# Side chains at the interface of a minibinder and a bacterial synthase

The surface this binder covers is a patchwork of short strands and loops, with a small helical portion, on bacterial 2-C-methyl-D-erythritol 2,4-cyclodiphosphate synthase. Nonpolar side chains lie there among acidic and basic ones. The binder, a chain of 71 residues, meets them with its second and third helices.

Target sequence: MTHRVGIGYDIHRLEAGDGVVIAGVRVSCPYRVIAHSDGDVVLHALCDALLGAVAAGDLGEHFPDTDAAHRGRDSREFVRAVLALPALAPWRLANLDVNIIAQAPRLAAHKPAMRAALAELFSLPLDCIGLKARTNEGCDAVGEMRALQAQAVVLLERRSPEVRKSGSPEVR

Starting binder sequence: GLKGYNYEKSSKEELLSVLRILHKRLKEAGAPEFDIKSAAANIKYLRGAGPAEEEEAMYIVILFIKRILRI

Predicted complex (target, then binder):
């Protein structure tokens, strides 16, 4: 049975605003992310993890920041585009795990909605969605509420020749 | 002064008063634009918080105040 691991990381600066989007959930706070898209650090890190697992480069290579068509764009569009890449077609996402590093806003109350959004977007059961949030202990830009960051890991499993939801065991 | 306050025991109104003082001081000192605009955003955020959001809004505002005051 063949497996692949991918890792992703994303950080965005904050500025004054009225909320952030994290893992597909909008959270009200006096900040916003500086980004051409909606700036969802979790979805961006997950895209990079998927691309890394199949050695397909990074998100910036696929969706350059200079493209005005990405302004205000929903990061779920990037996820769907990455999942549709031919390089990912032989692979099934087995699970994912995420660290969110943010001094504020506090995310504990939002974790159930975030996990549900990730489960729907990635077509995974909830018990395959790891989601952890922590401060940066007041350290650096994240600890000073000047940035948000996320880390993501994905595990891919090679699809069997029979591609069905009930799943035959992989023999490779 | 402002560094002597117990912010965790302060009311919403007391925090708004401190924020307005800090906003004015930041502007007068020519502080970084991020800090000036963040003070205004924290004022708007705390003033607009309803009862269900107030505890979180005060938490965020206290973090901002302490960062500006370096306490």
């Amino acid at each position: 049975m063949t497996h692949r691991v991918g890792i992703g990381y994303d950080i965005h600066r904050l500025e004054a605003g009225d909320g952030v989007v994290i893992a597909g959930v909008r959270v009200s706070c006096p900040y916003r992310v500086i980004a051409h898209s909606d700036g969802d650090v979790v979805l961006h890190a997950l895209c990079d993890a998927l691309l890394g697992a199949v050695a397909a480069g990074d998100l910036g290579e696929h969706f350059p920041d200079t493209d005005a068509a990405h302004r205000g764009r929903d990061s779920r569009e990037f996820v769907r585009a990455v999942l549709a890449l031919p390089a990912l077609a032989p692979w099934r996402l087995a699970n994912l795990d995420v660290n969110i590093i943010a001094q504020a806003p506090r995310l504990a109350a939002h974790k159930p909605a975030m996990r549900a959004a990730l489960a729907e977007l990635f077509s995974l059961p909830l018990d395959c969605i790891g989601l952890k949030a922590r401060t940066n202990e007041g350290c650096d830009a994240v600890g000073e509420m000047r940035a948000l960051q996320a880390q993501a890991v994905v595990l891919l499993e090679r699809r069997s020749p029979e591609v069905r939801k009930s799943g035959s065991p992989e023999v490779r | 002064g402002l560094k002597g306050y117990n912010y965790e025991k302060s009311s919403k109104e007391e925090l708004l008063s401190v924020l307005r003082i800090l906003h004015k001081r930041l502007k007068e000192a020519g502080a970084p634009e991020f800090d000036i605009k963040s003070a205004a955003a924290n004022i708007k955020y705390l003033r607009g918080a309803g009862p269900a959001e107030e505890e979180e809004a005060m938490y965020i505002v206290i973090l901002f105040i302490k960062r500006i005051l370096r306490i």

At the outset, the binder's second helix lies across the target's Glu15, Ala16 and Ser28 to Pro30, and also reaches Arg146. The third helix meets the target's Pro30, Pro105, Arg106, Glu144 and Met145.

No binding has been measured: every structure and outcome here is a computed prediction. Each design is made from, and compared with, the best one so far, called the working design.

## Phe64Lys

Phe64, on the binder's third helix, only grazes the target's Met145. The binder bearing Phe64Lys is predicted to engage the target far less tightly than the working design does.

The lysine makes equally little contact, while the binder's Ala41 leaves the target's Pro30 and its Arg67 loses a hydrogen bond to the backbone of Glu144. A positive charge may be unwelcome so near the target's Arg146. The mutation is dropped.

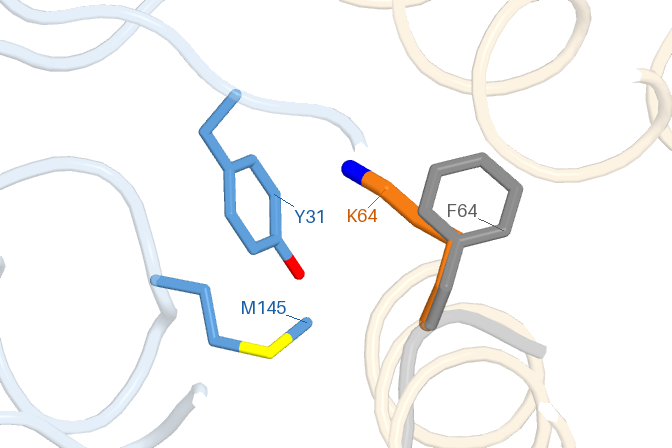
Phe64Lys beside Tyr31 and Met145, with the old side chain gray, the new one orange and the target's residues blue. Throughout, dashed lines are the polar contacts of just the one model drawn; the text follows the consensus of the predictions, so the two can differ.

## Lys37Ile

Lys37, on the binder's second helix, brushes the target's Ala16. For Lys37Ile, predicted binding is much lower.

Isoleucine rests against Ala16, but the binder's Ala41 loses its contacts with both Ala16 and Pro30. The branched side chain may prop the helix away from the surface, so that a local gain costs more nearby. Lys37 stays.

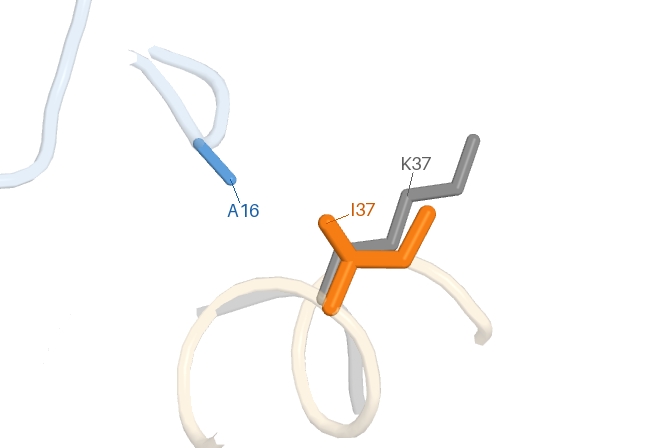
Lys37Ile with the target's Ala16.

## Glu55Asp

The binder's Glu55, on the third helix, makes only glancing contact with the target's Arg106. After Glu55Asp, the binder is expected to hold on about as tightly as the working design does.

Aspartate keeps the charge and the marginal contact. The length of this peripheral side chain seems to matter little, and the working design is unchanged.

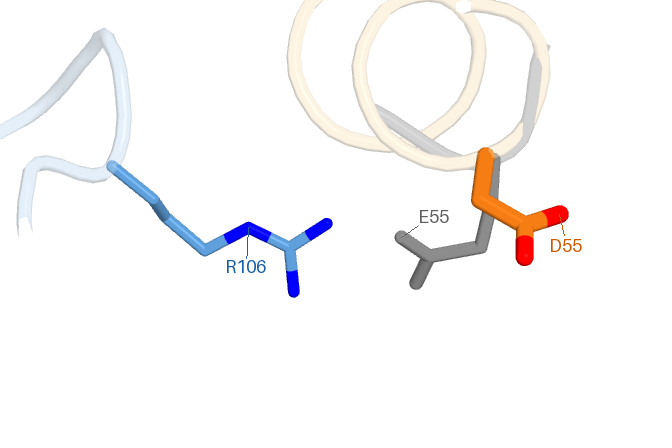
Glu55Asp with the target's Arg106.

## Asn42Ser

Asn42, on the binder's second helix, lies against the target's Pro30. With Asn42Ser, the modelled grip on the target loosens.

Serine hardly reaches the proline ring. It is probably too short to preserve the packing, so Asn42 is retained.

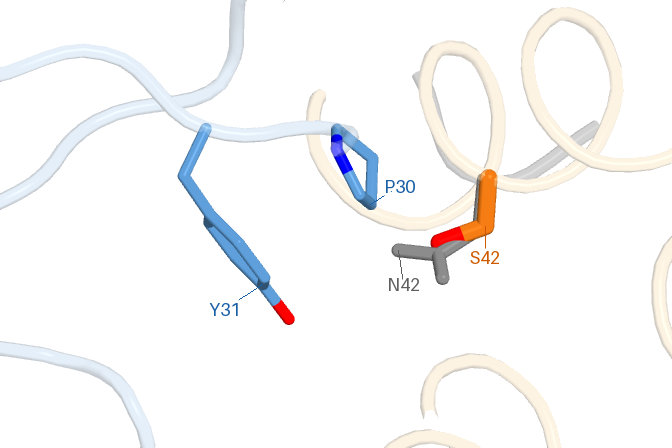
Asn42Ser with the target's Pro30 and Tyr31.

## Ile60Tyr

Ile60, on the binder's third helix, sits against the target's Pro30 and Pro105. Ile60Tyr is predicted to weaken binding greatly.

Tyrosine keeps both prolines, reaches Cys29 and hydrogen-bonds to the backbone of Arg106, while the binder's Phe34 picks up the target's Tyr31. However, the binder's Glu56 loses its packing and backbone hydrogen bond with Arg106, and Ala41 leaves Pro30. The large ring seems to displace its neighbors from a site that isoleucine already fits. The mutation is rejected.

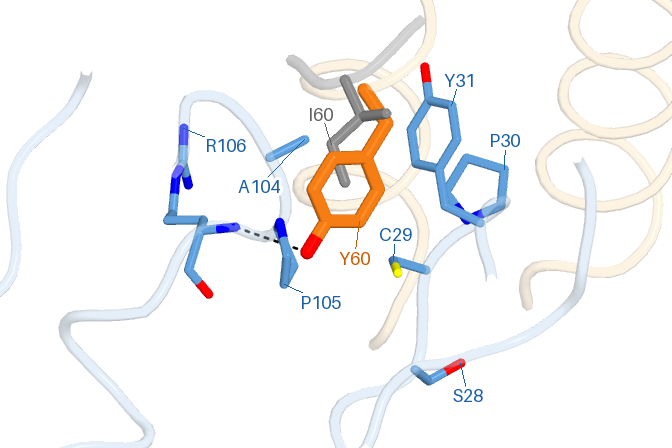
Ile60Tyr among target residues including Cys29, Pro30, Pro105 and Arg106.

## Tyr45Ser

Tyr45, on the binder's second helix, covers the target's Ser28, Cys29 and Pro30 and hydrogen-bonds to the Ser28 backbone. Tyr45Ser lowers the predicted affinity.

Serine retains only Pro30, and a new contact between the binder's Phe34 and the target's Tyr31 does not compensate. A hydroxyl alone apparently cannot replace the reach and broad face of the ring. Tyr45 stays.

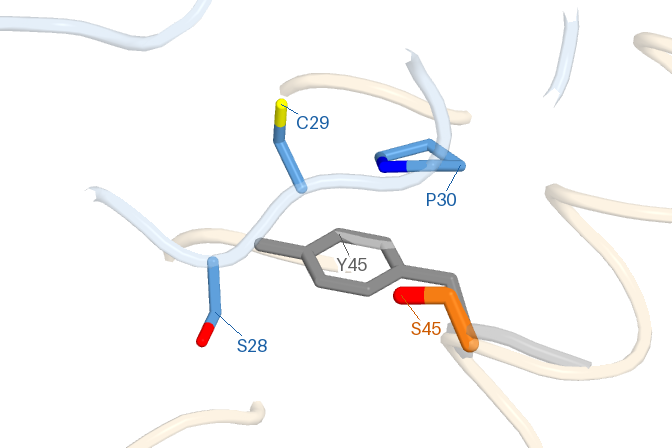
Tyr45Ser with the target's Ser28, Cys29 and Pro30.

## Glu56Lys and Tyr59Ile

Both positions lie on the binder's third helix and touch the target's Arg106. Glu56 rests against it, forms a salt bridge and hydrogen-bonds to its backbone, while Tyr59 lies alongside. The binder bearing Glu56Lys and Tyr59Ile is predicted to engage the target far less tightly than the working design does.

The complex cannot be modelled with confidence, so no new contacts can be assigned. Repulsion between lysine and arginine is a plausible cause, but the effects of the two mutations cannot be separated. Neither is kept.

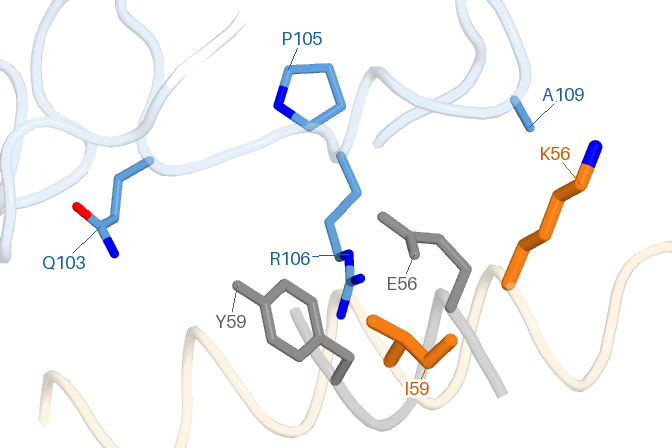
Glu56Lys and Tyr59Ile near the target's Gln103, Pro105, Arg106 and Ala109.

## Tyr59Asp

Here the binder's Tyr59, which leans on the target's Arg106, is changed alone. For Tyr59Asp, predicted binding is roughly steady.

Aspartate forms a salt bridge with Arg106, but the binder's Glu56 gives up its own salt bridge and backbone hydrogen bond to that residue. The binder's Phe34 also gains the target's Tyr31. One acid seems to take over from another with no net benefit, and the working design keeps Tyr59.

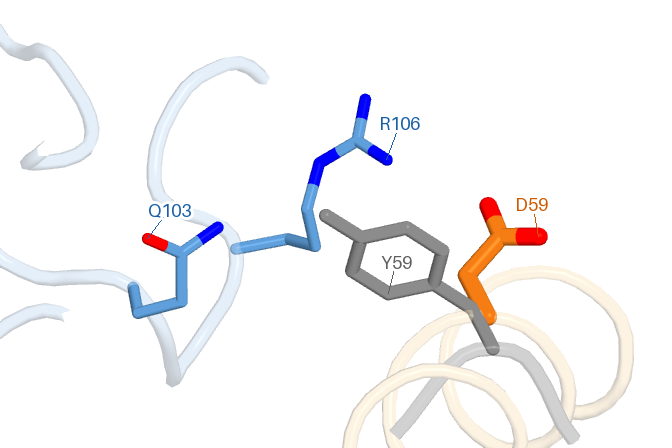
Tyr59Asp with the target's Gln103 and Arg106.

## Ser38Met

Ser38, on the binder's second helix, scarcely meets the target's Ala16. After Ser38Met, the binder is expected to hold on more tightly than the working design does.

Methionine lies against both Ala16 and Tyr31, although the binder's Phe34 loses contact with Glu15. The long, flexible, nonpolar side chain probably fills space that serine leaves open. This becomes the working design.

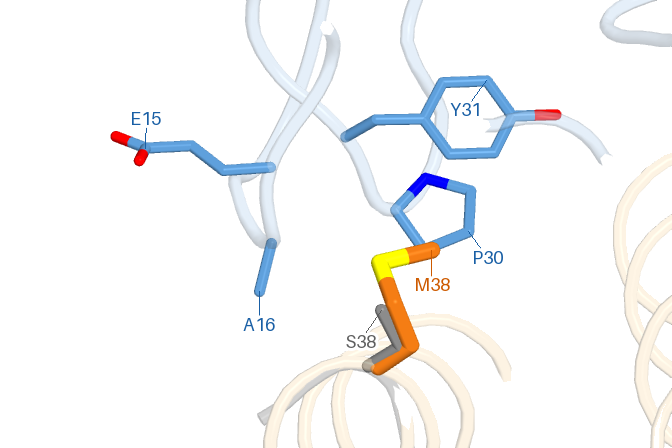
Ser38Met with the target's Glu15, Ala16, Pro30 and Tyr31.

## Asn42Tyr

The binder's Asn42 still rests on the target's Pro30, one helical turn from Met38. With Asn42Tyr, the modelled grip loosens sharply.

Tyrosine keeps Pro30 and adds packing and a hydrogen bond to Tyr31. Yet the binder's Ala41 leaves Pro30, and Tyr45 loses its packing and hydrogen bond with Ser28. The ring may be too large to fit without shifting the helix. The mutation is dropped.

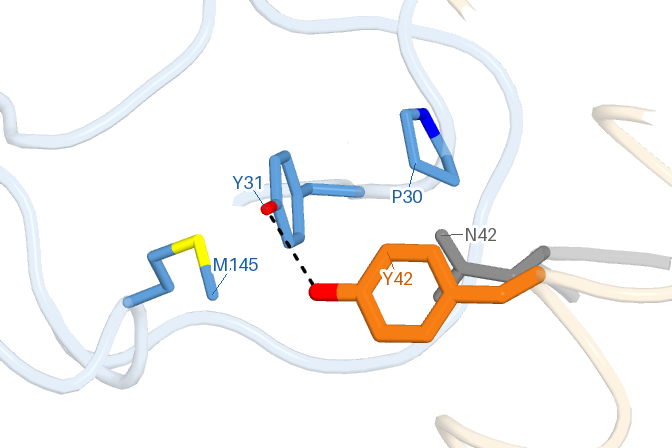
Asn42Tyr with the target's Pro30, Tyr31 and Met145.

## Arg67Val

Arg67, on the binder's third helix, touches the target's Glu144 and Met145 and hydrogen-bonds to the Glu144 backbone. It also lies close to the target's Arg146. Arg67Val is predicted to strengthen binding.

Valine keeps only the packing against Glu144, and a salt bridge that the binder's Glu55 makes with Arg106 in the working design disappears. Relief of repulsion from Arg146 probably outweighs these losses. Val67 joins Met38 in the working design.

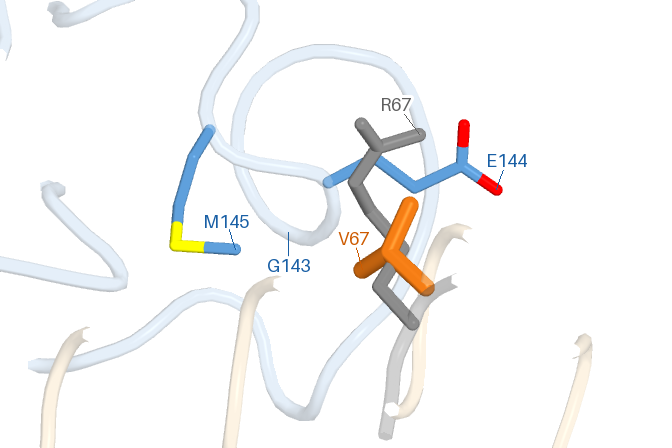
Arg67Val with the target's Gly143, Glu144 and Met145.

## Asp35Gly

Asp35, on the binder's second helix, forms a salt bridge with the target's Arg146 in the working design. Asp35Gly weakens the predicted affinity.

Glycine makes no lasting contact with the target. The lost charge pairing is a likely cause, though glycine can also destabilize a helix. Asp35 stays.

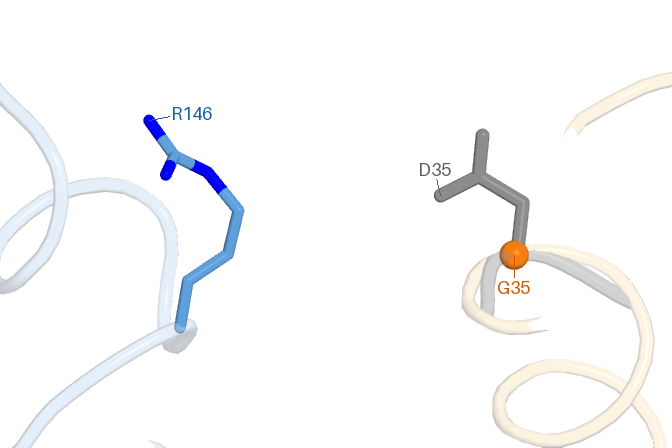
Asp35Gly with the target's Arg146.

## Asp35Pro

The same aspartate, paired with the target's Arg146, is now replaced by proline. The binder bearing Asp35Pro is predicted to engage the target less tightly than the working design does.

Proline likewise has no steady contact. Similar results from a flexible residue and a rigid one point to the missing acid, although both can disturb a helical backbone. The mutation is rejected.

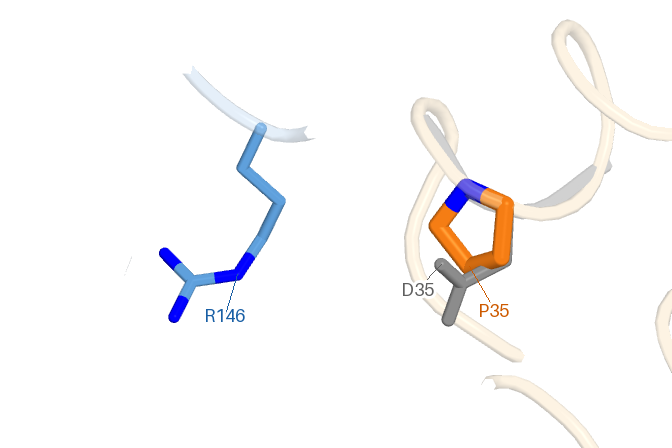
Asp35Pro with the target's Arg146.

## Asn42His

The binder's Asn42, against the target's Pro30, is exchanged for histidine. For Asn42His, computed binding stays about level.

Like tyrosine, histidine keeps Pro30 and adds packing and a hydrogen bond to Tyr31, but it leaves the neighboring contacts intact. The smaller ring seems to fit, though the contacts do not explain why its extra interactions bring no gain. Asn42 remains.

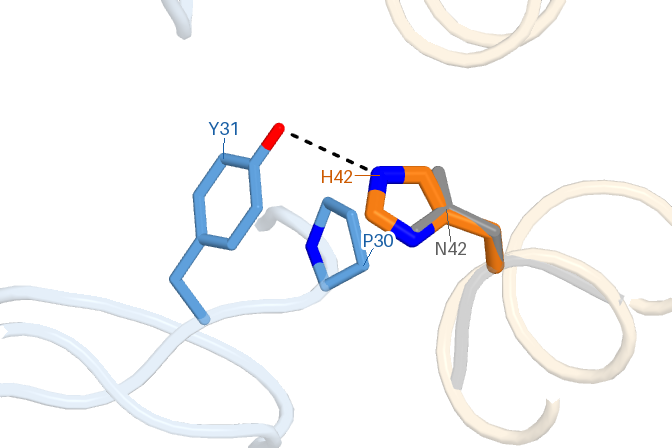
Asn42His with the target's Pro30 and Tyr31.

## Tyr45Glu and Leu63Ala

The binder's Tyr45 spans the target's Ser28 to Pro30 and hydrogen-bonds to the Ser28 backbone. Leu63, on the third helix, touches the target's Gln103 and Met145. After Tyr45Glu and Leu63Ala, the binder is expected to hold on much more loosely than the working design does.

Glutamate keeps only Pro30, and alanine only Met145. New contacts from the binder's Ile60 to Cys29 and from Phe64 to Met145 do not make up the difference. Both mutations remove nonpolar surface and either could be costly, so neither can be singled out. Both are discarded.

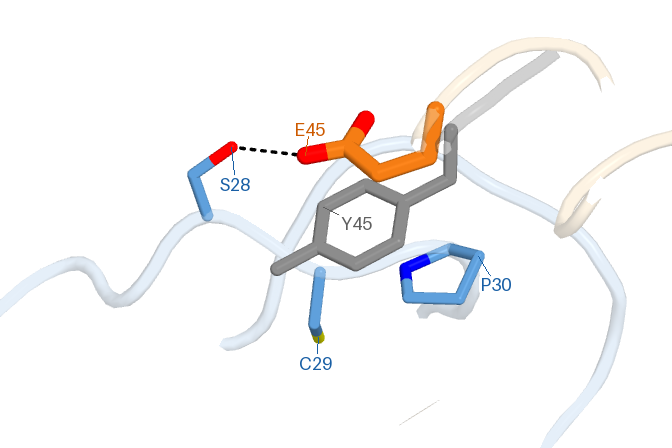
Tyr45Glu with the target's Ser28, Cys29 and Pro30.

## Asn42Gln and Phe64Glu

The binder's Asn42 rests on the target's Pro30, and its Phe64 just brushes Met145. With Asn42Gln and Phe64Glu together, the modelled grip tightens.

Glutamine maintains the Pro30 contact. Glutamate lies against Met145, hydrogen-bonds to Tyr31 and forms a salt bridge with Arg146, while the binder's Ile60 gains Tyr31 and Ala104. In exchange, Asp35 loses its salt bridge to Arg146, Ala41 leaves Pro30, and Tyr45 loses its hydrogen bond to Ser28.

An acid at position 64 would complement Arg146, which is consistent with the poor result for lysine there. Neither mutation is tested alone, however, so the gain belongs to the pair. Both enter the working design.

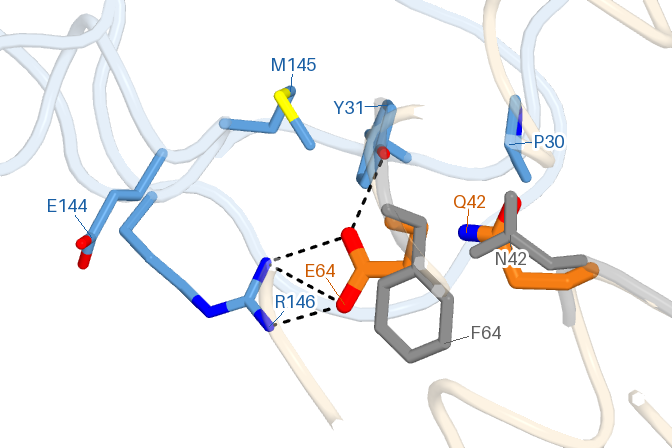
Phe64Glu and Asn42Gln with the target's Pro30, Tyr31, Glu144, Met145 and Arg146.

## Met38Ser

The binder's Met38 now touches the target's Glu15, Ala16 and Tyr31. Met38Ser, which restores the starting residue, is predicted to weaken binding.

Serine again only skims Ala16. The binder's Gln42 gains a hydrogen bond to Tyr31, but Glu64 loses its packing against Met145. The reversal supports the inference that methionine usefully fills this space, even in a changed interface. Met38 is kept.

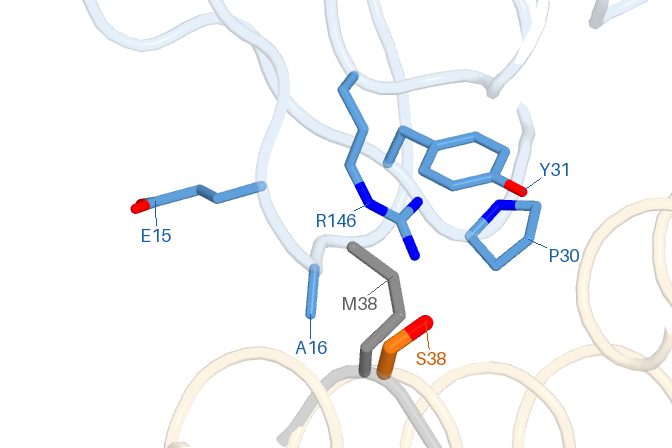
Met38Ser with target residues including Glu15, Ala16 and Tyr31.

## Tyr45Val

In the working design, the binder's Tyr45 lies over the target's Cys29 and Pro30 without its earlier hydrogen bond. Tyr45Val greatly weakens the predicted affinity.

Valine touches only Pro30. Across the interface, the binder's Glu56 loses its packing with Arg106, Ile60 leaves Pro105, and Glu64 loses its hydrogen bond to Tyr31. Phe34 gains Leu14 and Asp35 recovers its salt bridge with Arg146, but these do not compensate. As with serine and glutamate, the replacement fails to reach Cys29, which suggests that the ring's breadth helps seat the binder. Tyr45 stays.

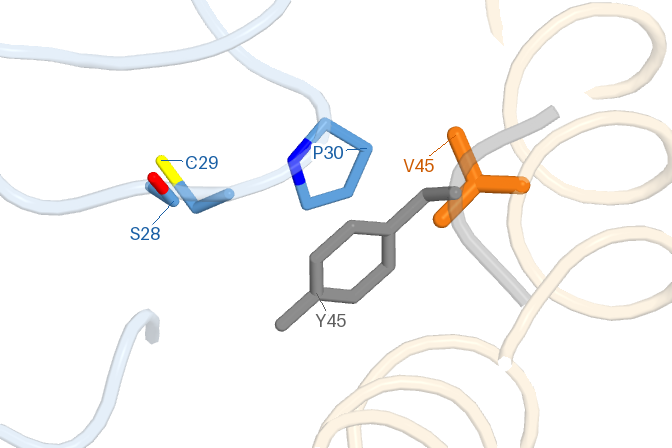
Tyr45Val with the target's Ser28, Cys29 and Pro30.

## The resulting design

The best design carries Ser38Met, Asn42Gln, Phe64Glu and Arg67Val. Its interface is modelled with confidence, and it is predicted to bind far better than the starting design.

Final binder sequence: GLKGYNYEKSSKEELLSVLRILHKRLKEAGAPEFDIKMAAAQIKYLRGAGPAEEEEAMYIVILEIKVILRI

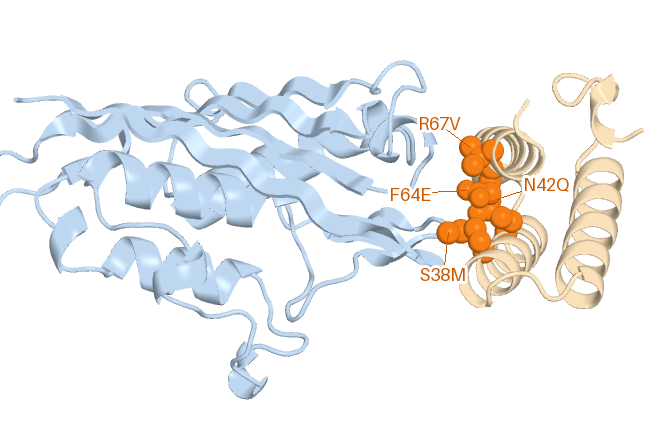
The whole final complex, with the target pale blue, the binder pale orange and the side chains that differ from the start as orange spheres.

## What this target wants from a binder

Around the target's Pro30 and Tyr31, the predictions favor nonpolar side chains of well-matched size. The binder's position 38 prefers a long, flexible methionine, position 45 a broad tyrosine ring, and position 60 a compact isoleucine. Position 42 accepts the medium-sized polar residues asparagine, histidine and glutamine, the last tested only alongside Glu64. Phe34, Ala41 and Leu63 supply further packing, though none is varied alone.

Near the target's arginines, the predictions favor acids and disfavor added positive charge. The binder's Glu56 pairs with Arg106, where a further acid at position 59 adds nothing. Arg146 is met by Glu64, with a neutral valine preferred to arginine at position 67. Asp35 fares better than glycine or proline, although its salt bridge is absent from the final model.

The changes to avoid, according to the predictions, are lysine at position 64, the Glu56Lys and Tyr59Ile pair, serine at 38 or 42, and smaller side chains at 45. Tyrosine at 42 or 60 and isoleucine at 37 are also disfavored: each gains contacts of its own while costing its neighbors theirs.